Designing an antibody Fv against a Paracoccus HPt domain-containing protein

The target is an HPt domain-containing protein from Paracoccus, possibly a single domain of it. The site lies on helices and mixes charged, polar and hydrophobic side chains.

Target sequence: MEKVAILEVDEEINVDGRRIGEIVAELGETAAQSLLVSALEHLAEAFRQTMRAAEAGDFAQAVSHLDRLSRLAWQVGLVSLAGVAIDVGRCAETGDMAGFAATLARLSRVVNRSLTEIWDHDLDAEE

Starting Fv: VH: QVQLQESGPGLVAPSQSLSITCTVSGFSLEDYFMNWVRQPPGKGLEWLGMINSFDKSRYNSALKSRLSISKDNSKSQVFLKMNSLHTDDTARYYCARYDGDGLGYWGQGTTVTVSS VL: DIVLTQSPASLSASVGETVTITCRASGNIFGMLAWYQQKQGKSPQLLVYYADELEDGVPSRFSGSGSGTQYSLKINSLQPDDFGSYYCQHSLAYPYTFGGGTKLEIK

Computed backbone of the complex, before any changes:
Amino acid sequence: MEKVAILEVDEEINVDGRRIGEIVAELGETAAQSLLVSALEHLAEAFRQTMRAAEAGDFAQAVSHLDRLSRLAWQVGLVSLAGVAIDVGRCAETGDMAGFAATLARLSRVVNRSLTEIWDHDLDAEE
Amino acid sequence: QVQLQESGPGLVAPSQSLSITCTVSGFSLEDYFMNWVRQPPGKGLEWLGMINSFDKSRYNSALKSRLSISKDNSKSQVFLKMNSLHTDDTARYYCARYDGDGLGYWGQGTTVTVSS
Amino acid sequence: DIVLTQSPASLSASVGETVTITCRASGNIFGMLAWYQQKQGKSPQLLVYYADELEDGVPSRFSGSGSGTQYSLKINSLQPDDFGSYYCQHSLAYPYTFGGGTKLEIK
Repeated sequence: MEKVAILEVDEEINVDGRRIGEIVAELGETAAQSLLVSALEHLAEAFRQTMRAAEAGDFAQAVSHLDRLSRLAWQVGLVSLAGVAIDVGRCAETGDMAGFAATLARLSRVVNRSLTEIWDHDLDAEE
Repeated sequence: QVQLQESGPGLVAPSQSLSITCTVSGFSLEDYFMNWVRQPPGKGLEWLGMINSFDKSRYNSALKSRLSISKDNSKSQVFLKMNSLHTDDTARYYCARYDGDGLGYWGQGTTVTVSS
Repeated sequence: DIVLTQSPASLSASVGETVTITCRASGNIFGMLAWYQQKQGKSPQLLVYYADELEDGVPSRFSGSGSGTQYSLKINSLQPDDFGSYYCQHSLAYPYTFGGGTKLEIK
């Protein structure tokens, strides 16, 4: 229990290093940073919409937002986030409510870590 | 039902400031990115900036020093302010909602003419 | 900033023809491209997002394609209602620039 909780806390936003390296090589560090900031902001929006739909019991809407979330994450190399979003969507589609709750909680942690990092970095960049 | 409507001053003198209000209904500003786009007469679309669901604003880099975007969630309003107006700022100004995939909902726009 | 270059700037075509409008990005935008239609005197309307996904309610004779730096909008069986201007826009990184537009005139 405690070891699992520690591992889940250590489960960070993992960006595909090859993908980010390709983006930096093609766009430069400043543009790549702007891409990541933009992607995380859009992912946060999609996540909030997922949560509202889930709270309302509108699982069709939740799946739609999760599909958007996973697509955005794949586009910029956020492989762990994309995978979790797919898993949440699958649980909703198959009626696995225990799996849905568990994977949604994991998604929330990964997104919250991403948002915290982006906002701290964004404040520094704006100065 | 999603609706967006821009309201602005119409005519403004050069060197003055422009303020435009976008009033929305049918959704919460807490959940969507709101964008500002302008279109000079006979010309193309120009992205001005946006404000996200966490009150962070992003701007067109060429205009950043003159632009301010803010919102009031409780009034369902988004604000665009532009300082130090030039006649080249004459345009139709639109607000638009980002639907996660693109700008899916647009207001009808409001025309602002910068002239003495 | 990423610059989007649309081609052609203007195009005349007959009803029933198939036309293709292109959008070239100054750097890889990873398919994060949208297409908009603007009819004379009206607000823009979203047609395509993520390069090839049709917005709900858009006729299937519209299709988007492309990757990397090269993108296209194709209109099969051109109809009179398709007259207007078309713009591409990317959402990769701020600023979210638009292309210069393509004016489609029907003969």

Every structure and binding outcome here comes from computation, with nothing measured experimentally. Numbering is sequential along each chain. Binder residues are marked VH or VL, and unmarked residues belong to the target. Each trial is compared with the baseline, the best design so far.

Trial 1 combines VH Asn52→His and VL Leu92→Phe. The asparagine, in CDR-H2, hydrogen bonds to Glu41, and the leucine, in CDR-L3, rests against Leu35. Predicted binding is greatly reduced. No reliable pose emerges, so we can only suspect that one or both rings are too bulky.

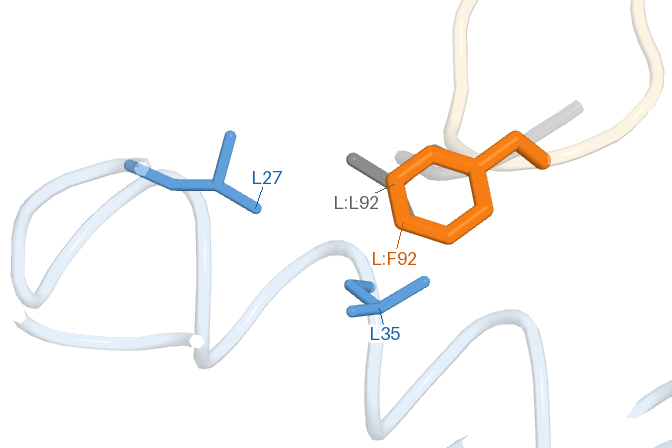
VL Leu92→Phe near Leu27 and Leu35, with the old side chain gray, the new one orange and target residues blue, as in all close-ups. Only one of the repeated predictions is pictured each time, with dashes for its possible hydrogen bonds; the discussion ignores those that don't recur across predictions.

Trial 2 pairs VL Leu92→Phe, again at the Leu35 contact, with VL Phe30→Val in CDR-L1, where the ring lies against Arg19 and Ile23. This is a much poorer predicted binder, and its placement is uncertain. The edit shared with trial 1 is a suspect, but it is never tested alone.

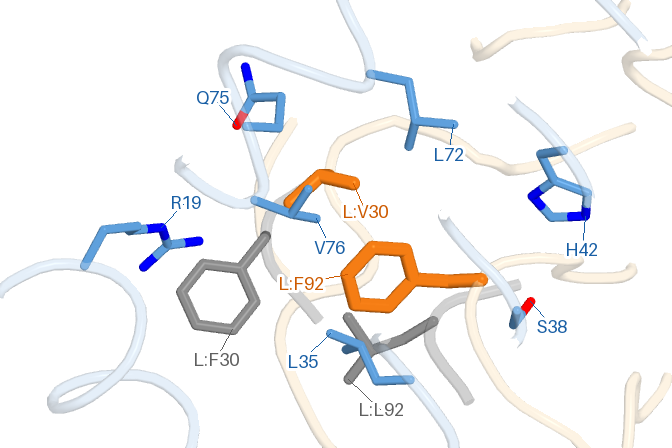
VL Leu92→Phe and VL Phe30→Val, with target residues including Arg19, Leu35 and Gln75.

Trial 3 makes VH Asn52→Leu, at the hydrogen bond to Glu41, and VL Ala93→Asp, where the alanine touches Ser34 and Leu35. Predicted binding is reduced, with no dependable pose to inspect. Leucine's side chain cannot hydrogen bond, and aspartate brings charge to a partly hydrophobic surface, so either could be responsible.

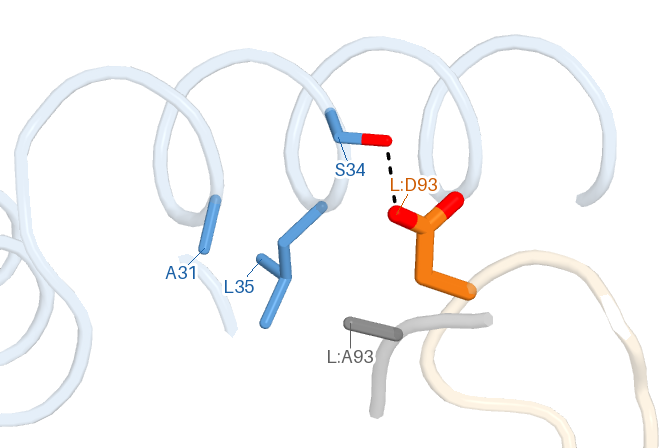
VL Ala93→Asp beside Ala31, Ser34 and Leu35.

Trial 4 tries VH Asn52→Arg and VL Phe30→Leu, replacing the partner of Glu41 and the ring against Arg19 and Ile23. The result is a far poorer predicted binder, again without a trustworthy pose. Arginine could in principle pair with Glu41, but it may be too long for this spot.

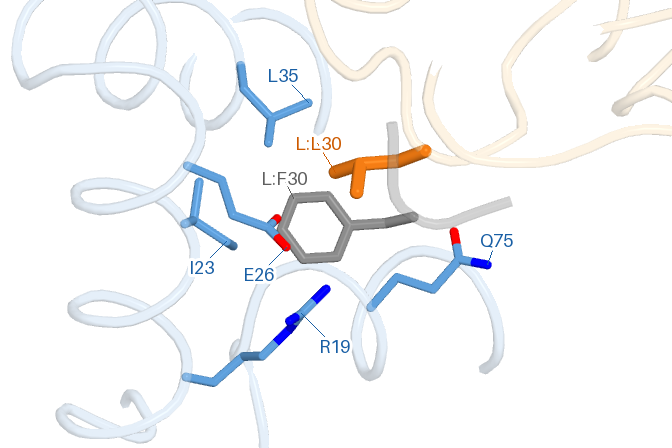
VL Phe30→Leu among Arg19, Ile23, Leu35 and Gln75.

Trial 5 introduces VH Glu30→Asp in CDR-H1 and VH Arg58→His in CDR-H2. The glutamate's backbone hydrogen bonds to Arg48, and the arginine forms a salt bridge with Glu41. Predicted binding is improved, and both edits enter the baseline. VH Asp30 keeps the backbone bond and VH His58 hydrogen bonds to Glu41, although VL Tyr96 stops packing on His42. A compact partner may suit Glu41, but the credit cannot be divided between the edits.

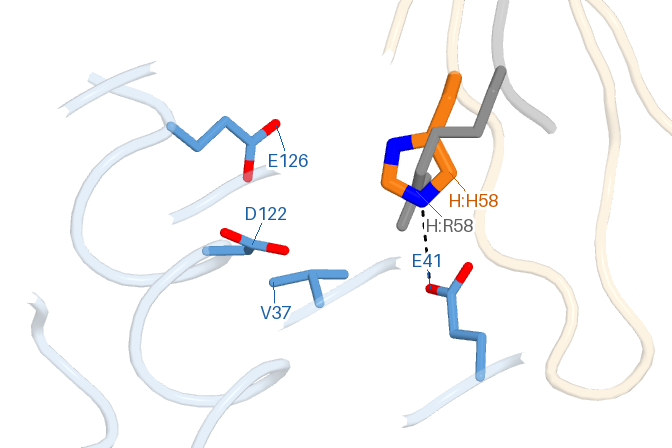
VH Arg58→His near Val37 and Glu41.

Trial 6 tests VL Phe30→Leu alone. In this baseline the ring contacts Arg19, Ile23 and Gln75. Predicted binding is essentially unchanged, so phenylalanine stays. Leucine lets go of Arg19 and Ile23 but still touches Gln75 and adds a backbone hydrogen bond to it, perhaps an even trade. This points to VH Asn52→Arg as the likelier problem in trial 4.

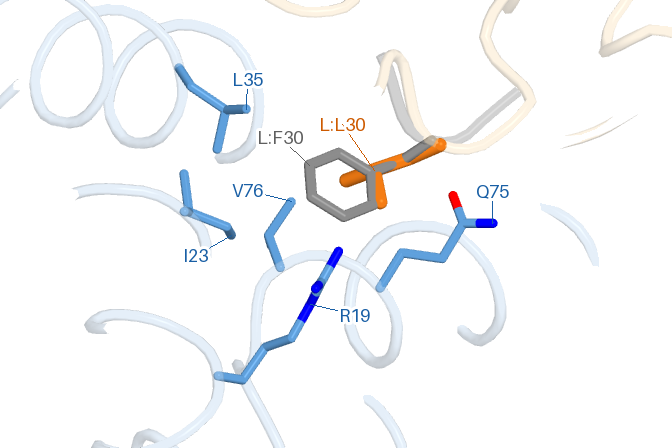
VL Phe30→Leu with Arg19, Ile23 and Gln75.

Trial 7 makes VH Phe33→Trp in CDR-H1, where the ring lies on Glu41 and Glu45. The variant is a better predicted binder and becomes the baseline. Tryptophan keeps those contacts and also reaches His42. VH Phe54 now meets Glu41, while VL Tyr96 loses its hydrogen bond to His42. The broader ring probably covers this stretch of helix more fully.

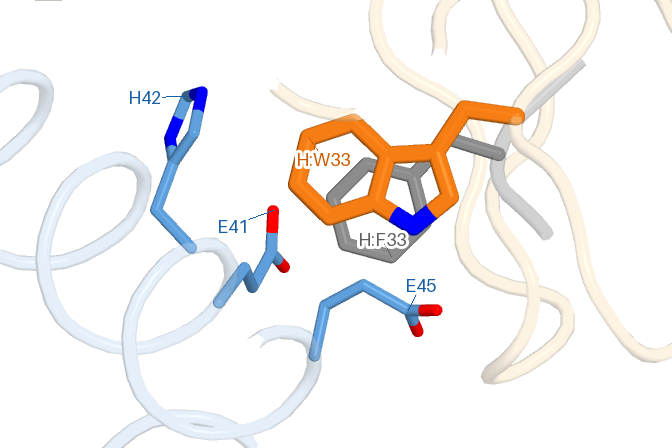
VH Phe33→Trp against Glu41, His42 and Glu45.

Trial 8 combines VH Asn52→His, at the Glu41 hydrogen bond, with VL Ala93→Tyr, next to Ser34 and Leu35. Predicted binding is sharply reduced. The tyrosine extends to Ala31 and VL Tyr96 regains its bond to His42, but the histidine merely touches Glu41, and VH Phe54 loses Glu41, Ala44 and Trp119. Disruption of CDR-H2 is a plausible cause, though the tyrosine may contribute.

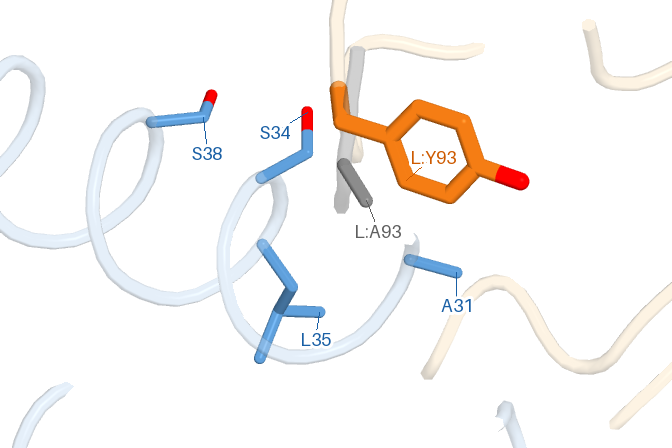
VL Ala93→Tyr beside Ala31, Ser34 and Leu35.

Trial 9 makes VH Tyr98→His in CDR-H3 and VL Met32→Tyr in CDR-L1. The original tyrosine packs against and hydrogen bonds to His42, and the methionine touches His42 and Leu72. Predicted binding holds about level, and neither edit is kept. VH His98 has no stable contact, while VL Tyr32 retains both of methionine's partners. New backbone hydrogen bonds, from VH Asp99 to Gln49 and VL Ser91 to His42, may offset the losses.

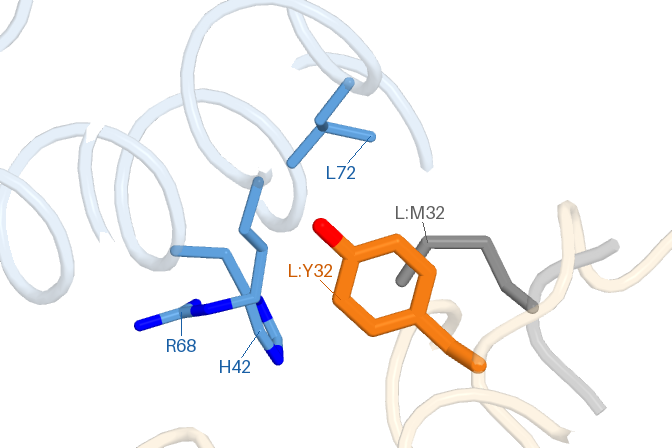
VL Met32→Tyr with His42, Arg68 and Leu72.

Trial 10 pairs VH Lys56→Tyr with VL Tyr94→Gly. The lysine lies on Trp119. The CDR-L3 tyrosine packs on Ser38 and hydrogen bonds to Glu41 and, through its backbone, to Ser34. This is a poorer predicted binder. VH Tyr56 still meets Trp119, but the glycine makes no lasting contact, and the pose shifts, taking VH Phe54 from Glu41 and Arg48 to Asn112 and Leu115. Losing the VL tyrosine as an anchor is the likelier explanation, though it is not isolated.

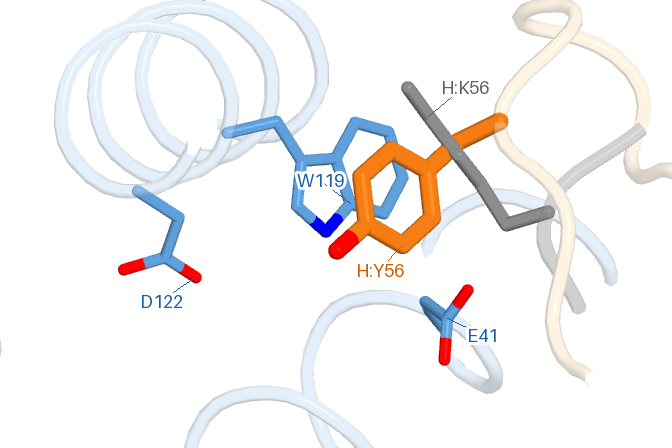
VH Lys56→Tyr near Glu41, Trp119 and Asp122.

Trial 11 tries VH Asp31→Gln and VL Gly27→Thr, in the first CDR of each chain. The aspartate forms salt bridges with Arg48 and Arg52, while the glycine only grazes Glu26 and Leu27. Predicted binding is about the same, so the baseline stands. Glutamine touches Arg52 without the charge pairing. Threonine hydrogen bonds to Glu26 and packs on Leu27, but VL Asn28 and VL Ile2, respectively, give up those partners. The changes may cancel, or the salt bridges may matter little.

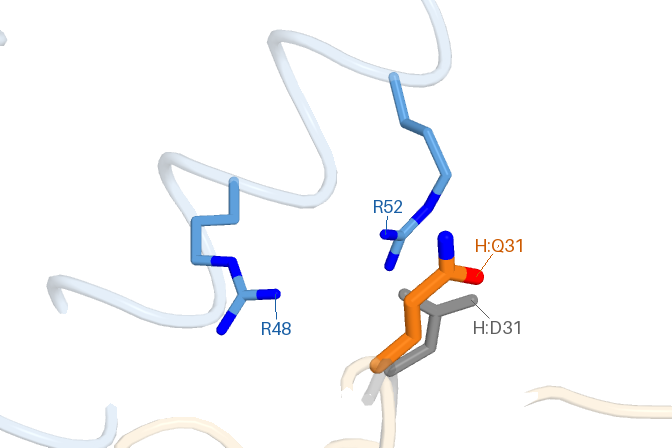
VH Asp31→Gln facing Arg48 and Arg52.

Trial 12 edits CDR-L3 with VL Ser91→Asp and VL Leu92→Ile. The serine hardly reaches Ser38 and His42, and the leucine contacts Leu35 while its backbone hydrogen bonds to Ser38. Predicted binding is improved, and both edits are carried forward. Aspartate packs on His42 and makes backbone hydrogen bonds with Ser38 and His42. Isoleucine preserves leucine's contacts, and VL Tyr96 bonds to His42 again. The richer polar network probably helps, though either edit could be shaping the loop to allow it.

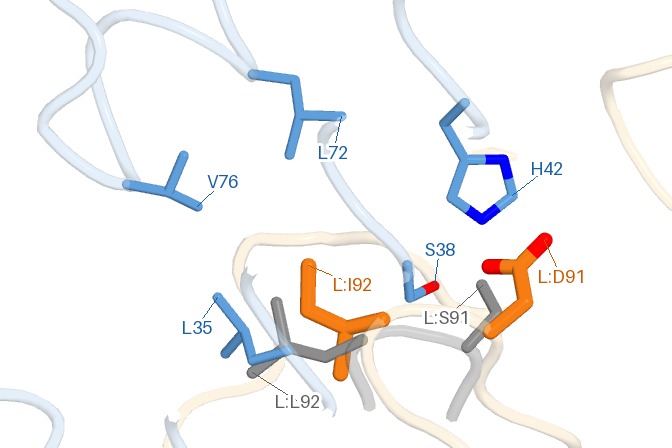
VL Ser91→Asp and VL Leu92→Ile near Leu35, Ser38 and His42.

Trial 13 makes VH Ser53→Phe in CDR-H2, where the serine hydrogen bonds to Glu45 and Arg48. Predicted binding is effectively unchanged, and serine is retained. The ring packs on the same residues and VH Tyr32 engages Arg52, while VH Phe54 loses Arg48. Packing seems able to substitute for hydrogen bonding here.

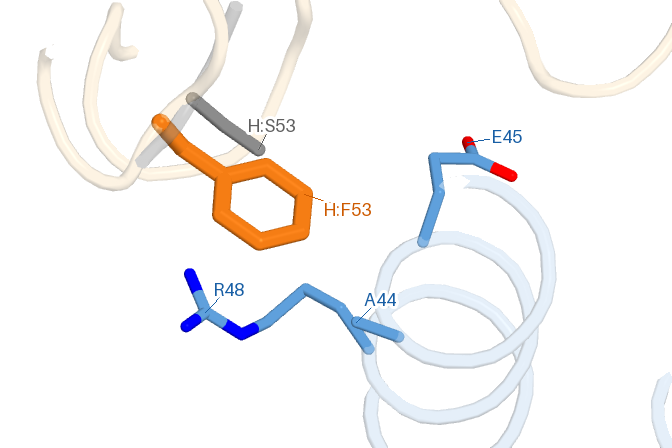
VH Ser53→Phe by Ala44, Glu45 and Arg48.

Trial 14 tests VH Asn52→Leu alone, at the hydrogen bond to Glu41. The variant is a poorer predicted binder. Leucine touches Glu41 without bonding to it, VH Phe54 loses Ala44, and VL Phe30 loses Arg19. Histidine and arginine can donate hydrogen bonds, yet they too appear only in poorer designs, so asparagine's size and geometry probably matter along with its polarity.

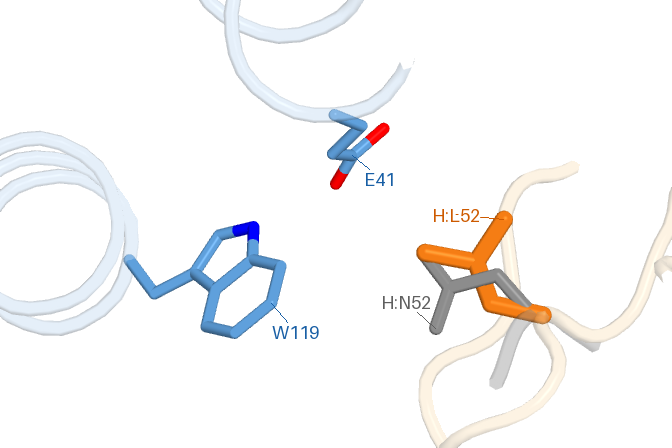
VH Asn52→Leu with Glu41 and Trp119.

Trial 15 applies VH Trp33→Phe, reversing the earlier edit at the ring that covers Glu41, His42 and Glu45. Predicted binding is greatly reduced. Phenylalanine touches the same residues, so its own contacts do not explain the drop. However, VH Asp31 and VH Ser53 both lose their bonds to Arg48, suggesting that tryptophan helps seat the neighboring loops.

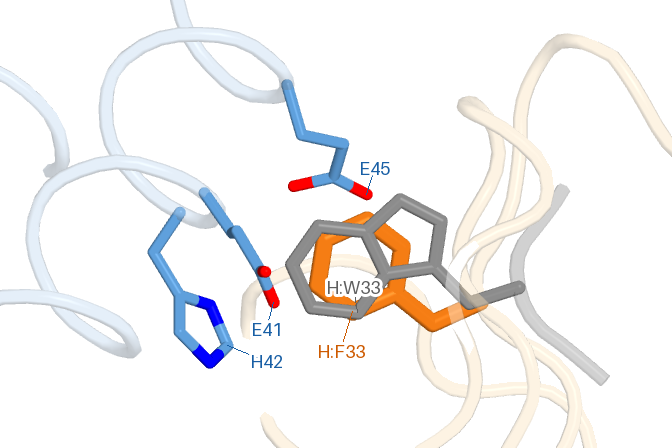
VH Trp33→Phe against Glu41, His42 and Glu45.

Trial 16 combines VL Phe30→Leu with VL Ala93→Ile. The ring now contacts Arg19, Ile23, Leu35, Gln75 and Val76, and the alanine touches Ser34 and Leu35. Predicted binding shows no real change, and neither edit is adopted. Leucine keeps only Leu35 and Gln75, the new isoleucine trades Ser34 for Leu27, and VL Ile92 moves from Leu35 to Ala39. This hydrophobic patch appears to accept more than one arrangement.

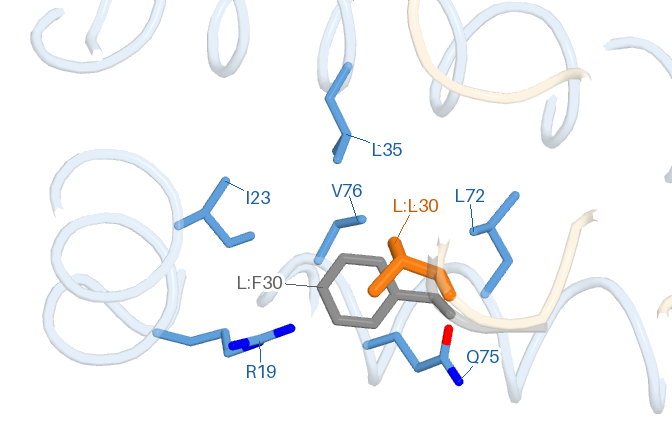
VL Phe30→Leu among Arg19, Ile23, Leu35, Gln75 and Val76.

The best design is the baseline set in trial 12, carrying VH Glu30→Asp, VH Phe33→Trp, VH Arg58→His, VL Ser91→Asp and VL Leu92→Ile. It is a far better predicted binder than the starting Fv, although its modelled interface is only moderately confident.

Final Fv: VH: QVQLQESGPGLVAPSQSLSITCTVSGFSLDDYWMNWVRQPPGKGLEWLGMINSFDKSHYNSALKSRLSISKDNSKSQVFLKMNSLHTDDTARYYCARYDGDGLGYWGQGTTVTVSS VL: DIVLTQSPASLSASVGETVTITCRASGNIFGMLAWYQQKQGKSPQLLVYYADELEDGVPSRFSGSGSGTQYSLKINSLQPDDFGSYYCQHDIAYPYTFGGGTKLEIK

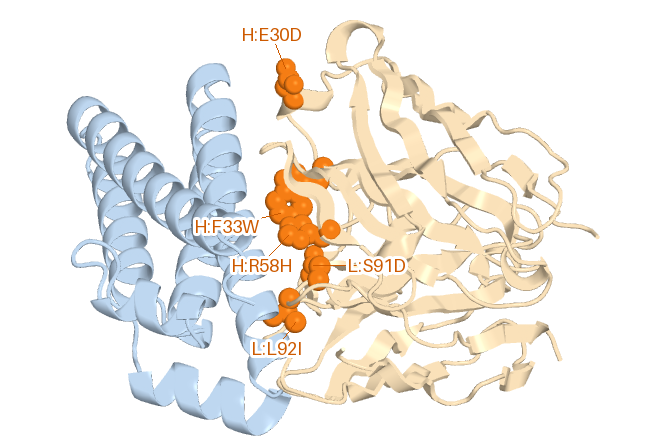
The whole final complex, with the target pale blue, the binder pale orange and side chains that differ from the start as orange spheres.

The predictions favor a binder centered on the helix running from Ser34 to Arg48. The clearest preferences are for tryptophan at VH 33, spanning Glu41, His42 and Glu45, and for asparagine at VH 52, bonding to Glu41. With less certainty, since their edits come in pairs, they favor VH Asp30 by Arg48, VH His58 and VL Tyr94 as further partners for Glu41, VL Asp91 at Ser38 and His42, and an aliphatic side chain at VL 92 against Leu35. VL 30 tolerates phenylalanine or leucine, and VH 53 serine or phenylalanine. The changes to avoid, on these predictions, are shrinking VH Trp33 and replacing VH Asn52. Phenylalanine at VL 92, valine at VL 30, aspartate or tyrosine at VL 93, tyrosine at VH 56 and glycine at VL 94 also call for caution, as each appears only within a pair that reduces predicted binding.